A tryptophan on a strand, just past a glycine-rich loop, marks this site on the McjB C-terminal domain-containing protein from Pseudomonadota, annotated as a microcin J25-processing protein. The binder is a 68-residue minibinder. Nothing here is measured in a lab: the structures are predictions, and each effect is judged from the computed interface.

Target: MDINAIILKAKLGRTRKDAQVDTCSVFAAALYDFLIDRGIPTKMVTAVKQGLGAWAHSVVEVDGQYYDSLGEFSISIYRERARIHPSVNTDIAYVPDSRAECFEEEFIEMYNFYLRMLNKAAA

Starting binder: MKLSKKEILEILKEAKKEGKILSYEVDVDKDDRYVYFSAKFLDENGKPKTIEIYLTASDLRKILRVLN

The two are predicted to dock like this:
Amino acid sequence: MDINAIILKAKLGRTRKDAQVDTCSVFAAALYDFLIDRGIPTKMVTAVKQGLGAWAHSVVEVDGQYYDSLGEFSISIYRERARIHPSVNTDIAYVPDSRAECFEEEFIEMYNFYLRMLNKAAA
Amino acid sequence: MKLSKKEILEILKEAKKEGKILSYEVDVDKDDRYVYFSAKFLDENGKPKTIEIYLTASDLRKILRVLN
């Protein structure tokens, strides 16, 4: 299965900015369930930019590779997406997370939409 | 410590709303996989306070959503 290709075909990160920001954990949960349902060992992970002005970003991990709503995720990919100046350091750590706590019930409709789009892209 | 994670979130949410967050930072201890969080802010009386706590990824996401 080409996970990156499926995510890009779903177009969620390109057409829904929220999937990268406020609902990134909702997308990650949908991607997690999509992959688990297909027998692919998958882990929930939070990417944490450390230090002052920290942020947290929800991703999934498969065989040491991370994915979000724009496809493959890494420190170098993040730096490219965010146009980080070459002289600025980026310190990202990956913290184990839990599928059970990734979003609140109010986001269930968004979760169902993300999952539907992933299923459609895989068809 | 007497403050719960929920009480900490409420304190930080109020301080953010009032523009009283001075700074915050996060460190992940790779050996122990703990998430250390620290925030400095002004309380209701304008006095500086510091909150320091170890968090799960889920609790960190909730706190950073408030602060960012």

Each round mutates the parent, the best design so far. Mutated residues are always the binder's, and the partners they touch are the target's.

Q: V28 nestles among target V48, Q50, A93 and V95; R61 hydrogen-bonds to T46 and salt-bridges D97; N68 hydrogen-bonds to A54's backbone. What do V28A, R61D and N68E do?

A: Predicted affinity decreases sharply, and no reliable pose emerges. Alanine probably underfills the hydrophobic patch and aspartate may repel D97, but the effects cannot be separated.

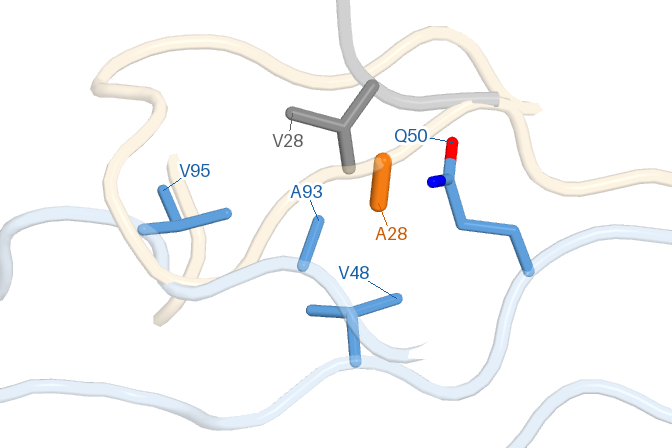
V28A overlaid on the parent's pose, with the old side chain gray, the new one orange and target V48, Q50, A93 and V95 blue. Throughout, dashed lines are the polar contacts of just the one model drawn; the text goes by what most predictions agree on, which may be fewer bonds.

Q: R61 engages T46 and D97, while L64 rests on W55 and A56. How do R61I and L64V fare?

A: The variant ranks worse. I61 contacts T46 and A56, and V64 contacts A54 and W55. Isoleucine cannot make arginine's salt bridge or hydrogen bond, a plausible cost.

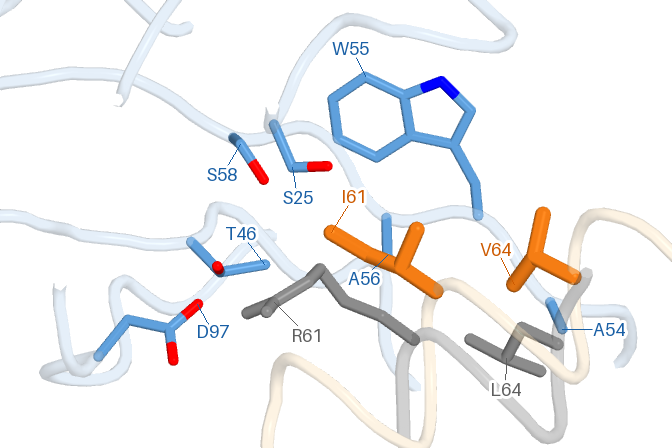
R61I and L64V near target T46, W55 and D97.

Q: A57 lies against V95 and D97, S58 hydrogen-bonds to E101, and N68 to A54. What about A57Q, S58N and N68Q?

A: Computed binding goes down steeply, leaving the binder's placement uncertain. All three side chains grow, so crowding is possible.

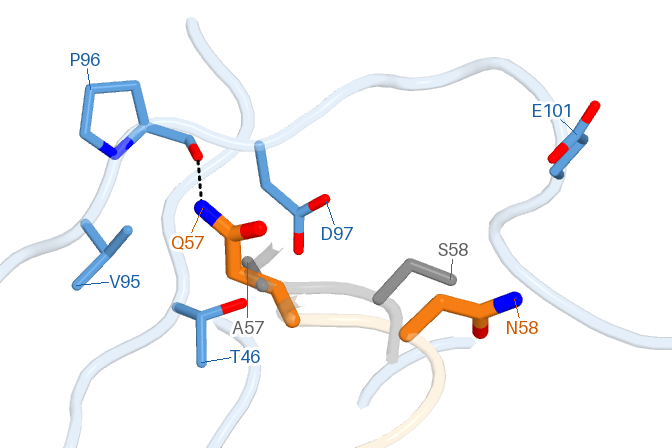
A57Q and S58N near target V95, D97 and E101.

Q: Y24 only grazes the G51–A54 loop, and L64 sits on W55 and A56. What follows from Y24S with L64V?

A: The pair is predicted to boost binding and becomes the parent. S24 makes a backbone hydrogen bond with G53, and V64 meets A54 and W55. A smaller residue may let the strand settle against the loop, although Y24 also made that bond in round 2.

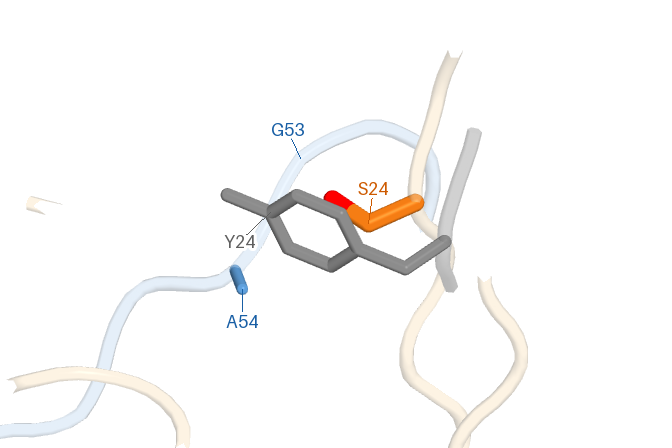
Y24S beside target G53 and A54.

Q: E25 touches G51; V26 contacts V48 and A54 and pairs backbones with G51; S58 hydrogen-bonds to E101. Where do E25S, V26L and S58A lead?

A: They are disfavored by the calculation. S25 touches L52 and L26 reaches W55, but A58 loses E101, and binder A57, L60 and R61 shed contacts. The missing hydroxyl may contribute.

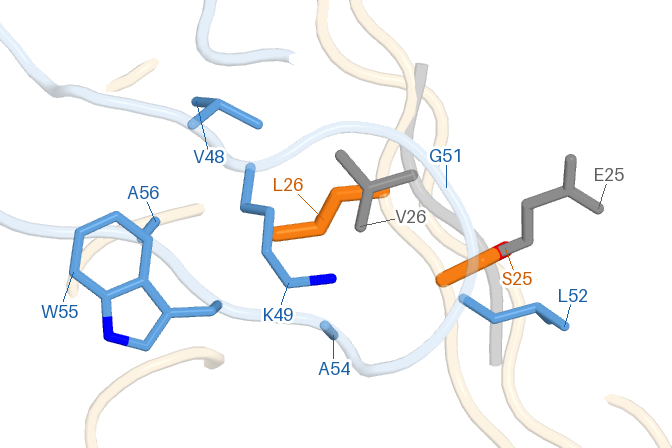
V26L and E25S near target V48, G51, L52 and W55.

Q: V28 occupies its hydrophobic patch, R33 brushes V95, and L60 covers V48 and A56. What happens with V28F, R33L and L60K?

A: The design ranks far worse, with no dependable pose. Phenylalanine may be too bulky, and lysine brings charge to a nonpolar surface.

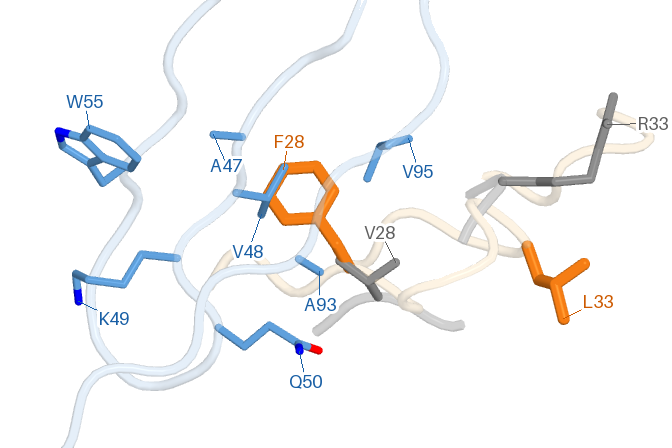
V28F and R33L overlaid on the parent's pose, near target V48, A93 and V95.

Q: K2 has no lasting partner, while V26 lies on V48 and A54. How do K2E and V26L compare with the parent?

A: Predicted affinity decreases. E2 stays off the target, L26 adds W55, and binder A57 leaves T46. These small shifts offer no clear explanation.

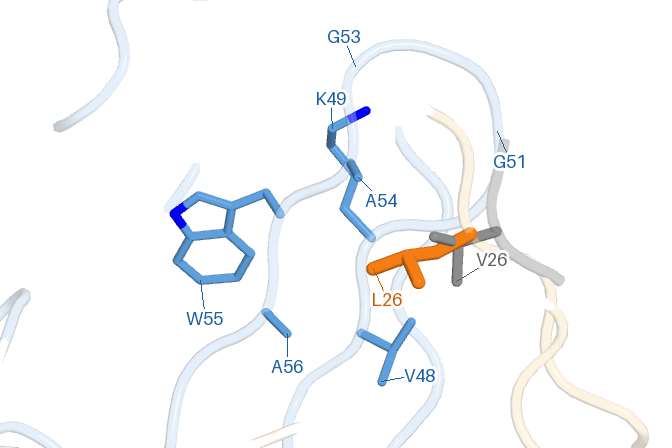
V26L near target V48, A54 and W55.

Q: V28 sits between V48 and V95, A57 touches T46 and V95, and K62 skims E104. What comes of V28E, A57L and K62S?

A: They are predicted to diminish binding greatly, and the model cannot place the binder confidently. Burying glutamate is probably costly, and leucine may crowd position 57.

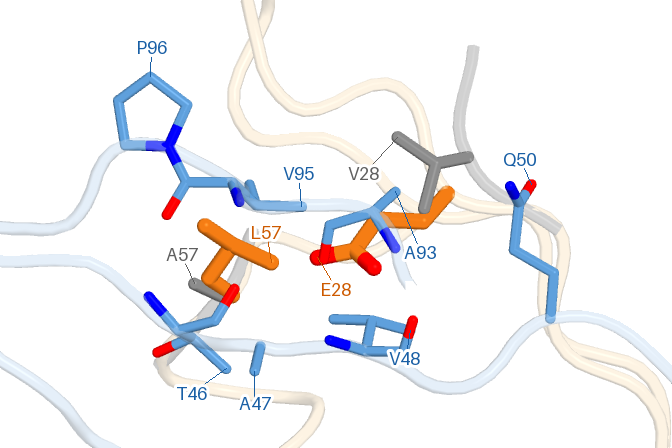
V28E and A57L overlaid on the parent's pose, near target T46, V48 and V95.

Q: V26 contacts V48 and A54, D32 grazes the A93–P96 stretch, and A57 meets T46 and V95. What do V26I, D32N and A57S bring?

A: Computed binding goes down. I26 and N32 keep their predecessors' partners, while S57 touches D97 and hydrogen-bonds to P96's backbone. That bond may not repay the lost packing.

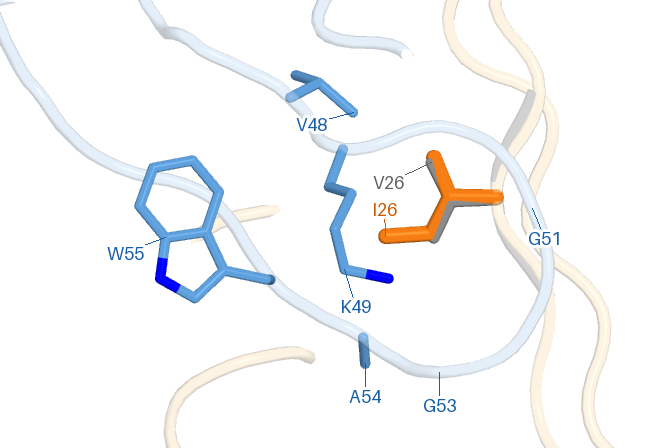
V26I near target V48, G51 and A54.

Q: V26 rests on V48 and A54, and F41 has no regular target contact. What of V26L with F41Y?

A: This ranks worse. L26 reaches W55, Y41 stays off the target, and binder R65 gains F107. Binder A57, L60 and R61 lose contacts with T46 or V48, suggesting a less well seated helix.

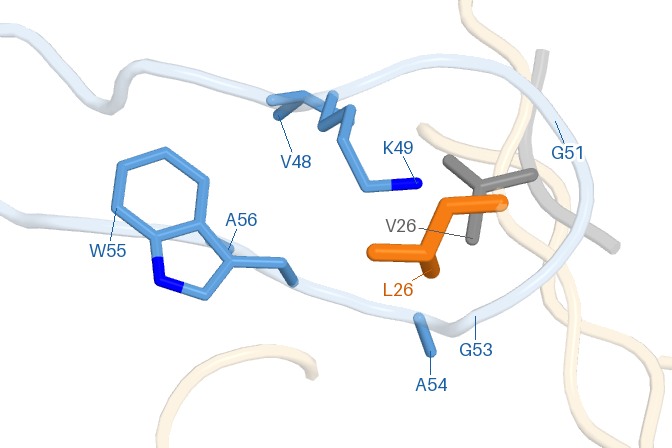
V26L beside target V48, A54 and W55.

Q: V28 and L60 both touch V48, while R65 brushes target D22 and S25. How do V28H, L60E and R65T perform?

A: The calculation strongly disfavors them and settles on no trustworthy pose. Polar replacements probably suit the nonpolar surface around V48 poorly.

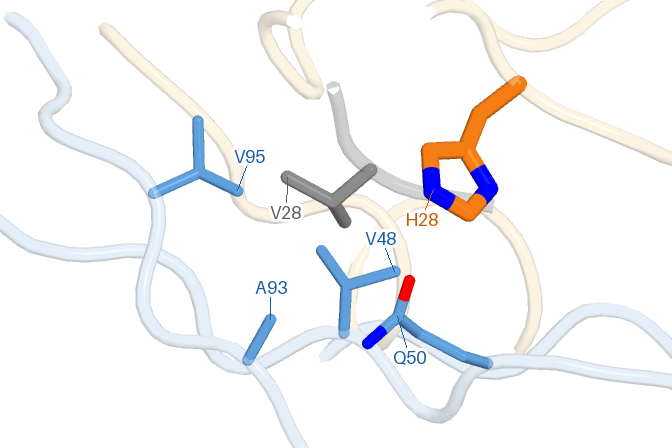
V28H overlaid on the parent's pose, near target V48, Q50, A93 and V95.

Q: V26 lies against V48 and A54, and R33 just reaches V95. What results from V26L and R33P?

A: Predicted affinity decreases greatly, and the pose becomes uncertain. Proline restricts the backbone and might reshape this binder loop, but there are no reliable contacts to test that idea.

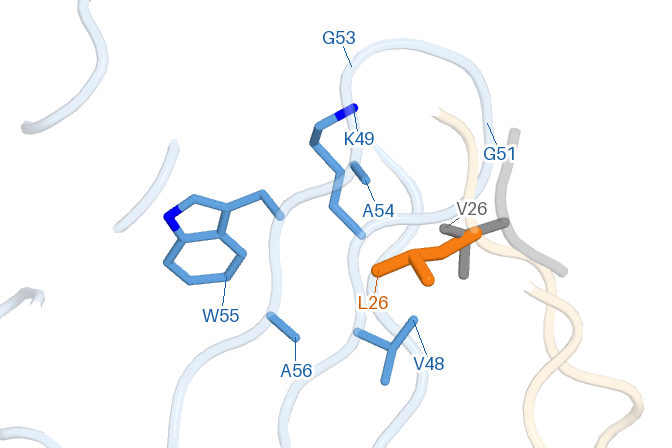
V26L near target V48, G51 and A54.

Q: E25 touches G51, V26 contacts V48 and A54, and D29 has no stable partner. What about E25S, V26L and D29P?

A: Computed binding goes up, making this the parent. S25 only skims the target loop, L26 keeps valine's contacts, and P29 makes none consistently. Binder A57, L60 and R61 lose contacts, so the interface does not explain the gain. Round 5 had the same first two mutations, which points to adding P29, perhaps stiffening the loop, or retaining S58.

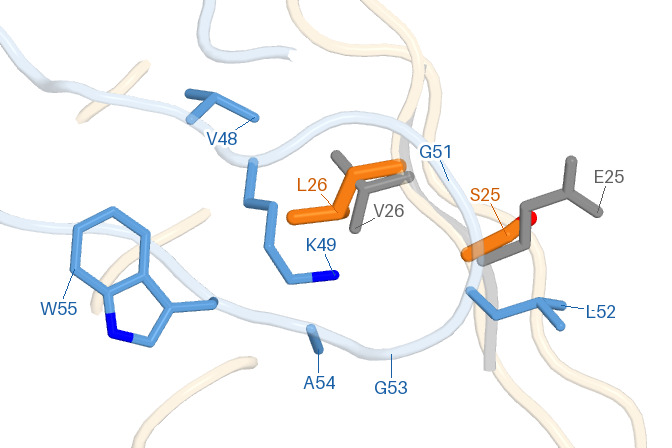
V26L and E25S near target V48, G51 and L52.

Q: L26 sits on V48 and A54, S58 touches E101, and L67 grazes A54. What do L26F, S58D and L67E do?

A: The variant ranks much worse and lacks a convincing pose. Aspartate may repel E101, and phenylalanine may overfill its space.

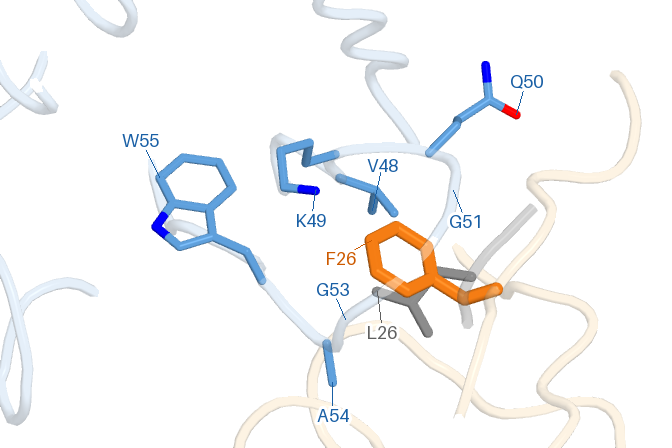
L26F overlaid on the parent's pose, near target V48, A54 and W55.

Q: D27 brushes Q50, D32 now has no lasting contact, and R33 rests on P96. How do D27T, D32K and R33P fare?

A: They are favored by the calculation and carried forward. T27 still brushes Q50, K32 grazes V95, and P33 lies on P96. Binder S24 adds a hydrogen bond to G53, and binder S25 meets L52. Removing aspartates may suit this acidic target. Given round 12, proline's effect at 33 seems to depend on its neighbors.

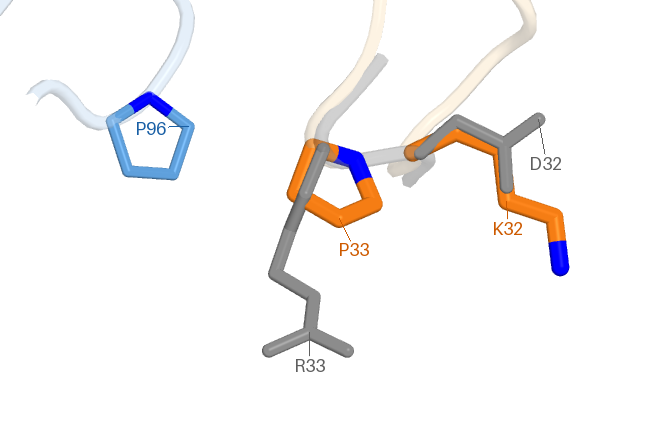
R33P and D32K near target P96.

Q: V28 fills its patch, L60 touches A56, and N68 hydrogen-bonds to A54. What follows from V28A, L60Y and N68A?

A: Computed binding goes down drastically, with no credible pose. Lost packing, tyrosine's bulk and a missing hydrogen bond could each contribute.

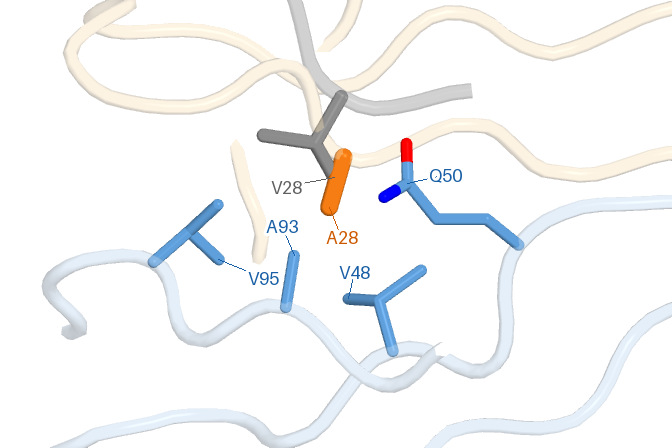
V28A overlaid on the parent's pose, near target V48, Q50, A93 and V95.

Q: L26 contacts V48 and A54, T27 skims Q50, and P33 lies on P96. Where do L26V, T27N and P33E lead?

A: They are predicted to diminish binding. V26 keeps leucine's partners and N27 brushes Q50 and G51, but E33 loses P96. Binder L60 and V64 gain packing, while S24 drops its extra bond to G53. The lost loop contacts may outweigh the gains.

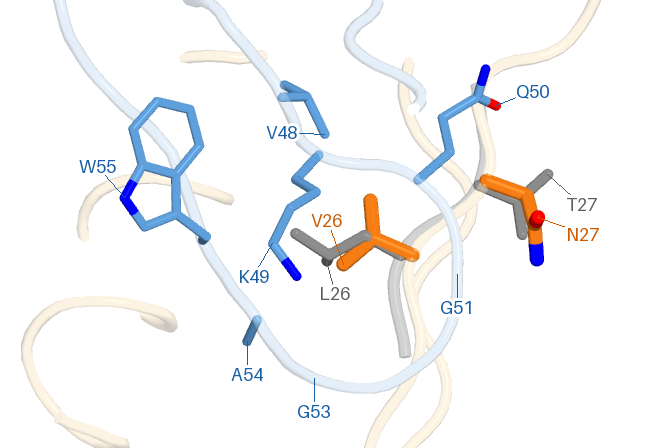
L26V and T27N near target V48, Q50 and G51.

The best design comes from round 15 and carries Y24S, E25S, V26L, D27T, D29P, D32K, R33P and L64V. It ranks far better than the start, with a confidently predicted interface.

Final binder: MKLSKKEILEILKEAKKEGKILSSSLTVPKDKPYVYFSAKFLDENGKPKTIEIYLTASDLRKIVRVLN

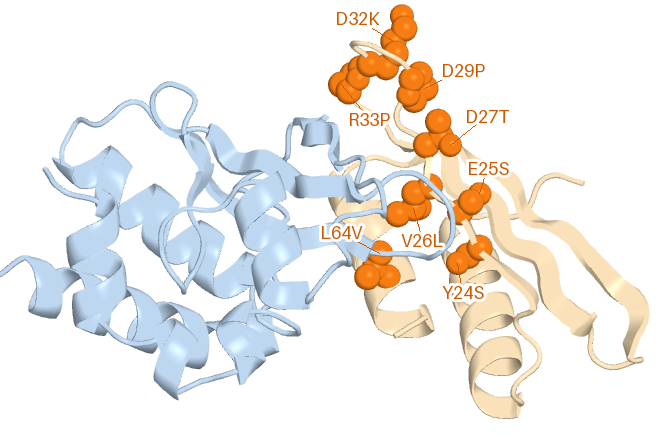
The final complex, target pale blue and binder pale orange, with side chains that differ from the start as orange spheres.

The predictions favor a binder strand that pairs backbones with target G51 and G53, with serine at binder 24 and a medium aliphatic residue at 26. They favor V28 against target V48, A93 and V95. Every variant replacing it ranks far worse, though each has other mutations too. In the binder loop, prolines at 29 and 33 are favored in the final combination.

On the binder helix, the predictions favor small A57, S58 bonding to target E101, R61 pairing with D97, aliphatic L60 and V64 over A56 and A54, and N68 bonding to A54's backbone. They argue against charges or aromatic rings near target V48, bulk at binder 57, and acids facing D97 or E101. Because mutations always come in groups, each single-position preference remains an inference.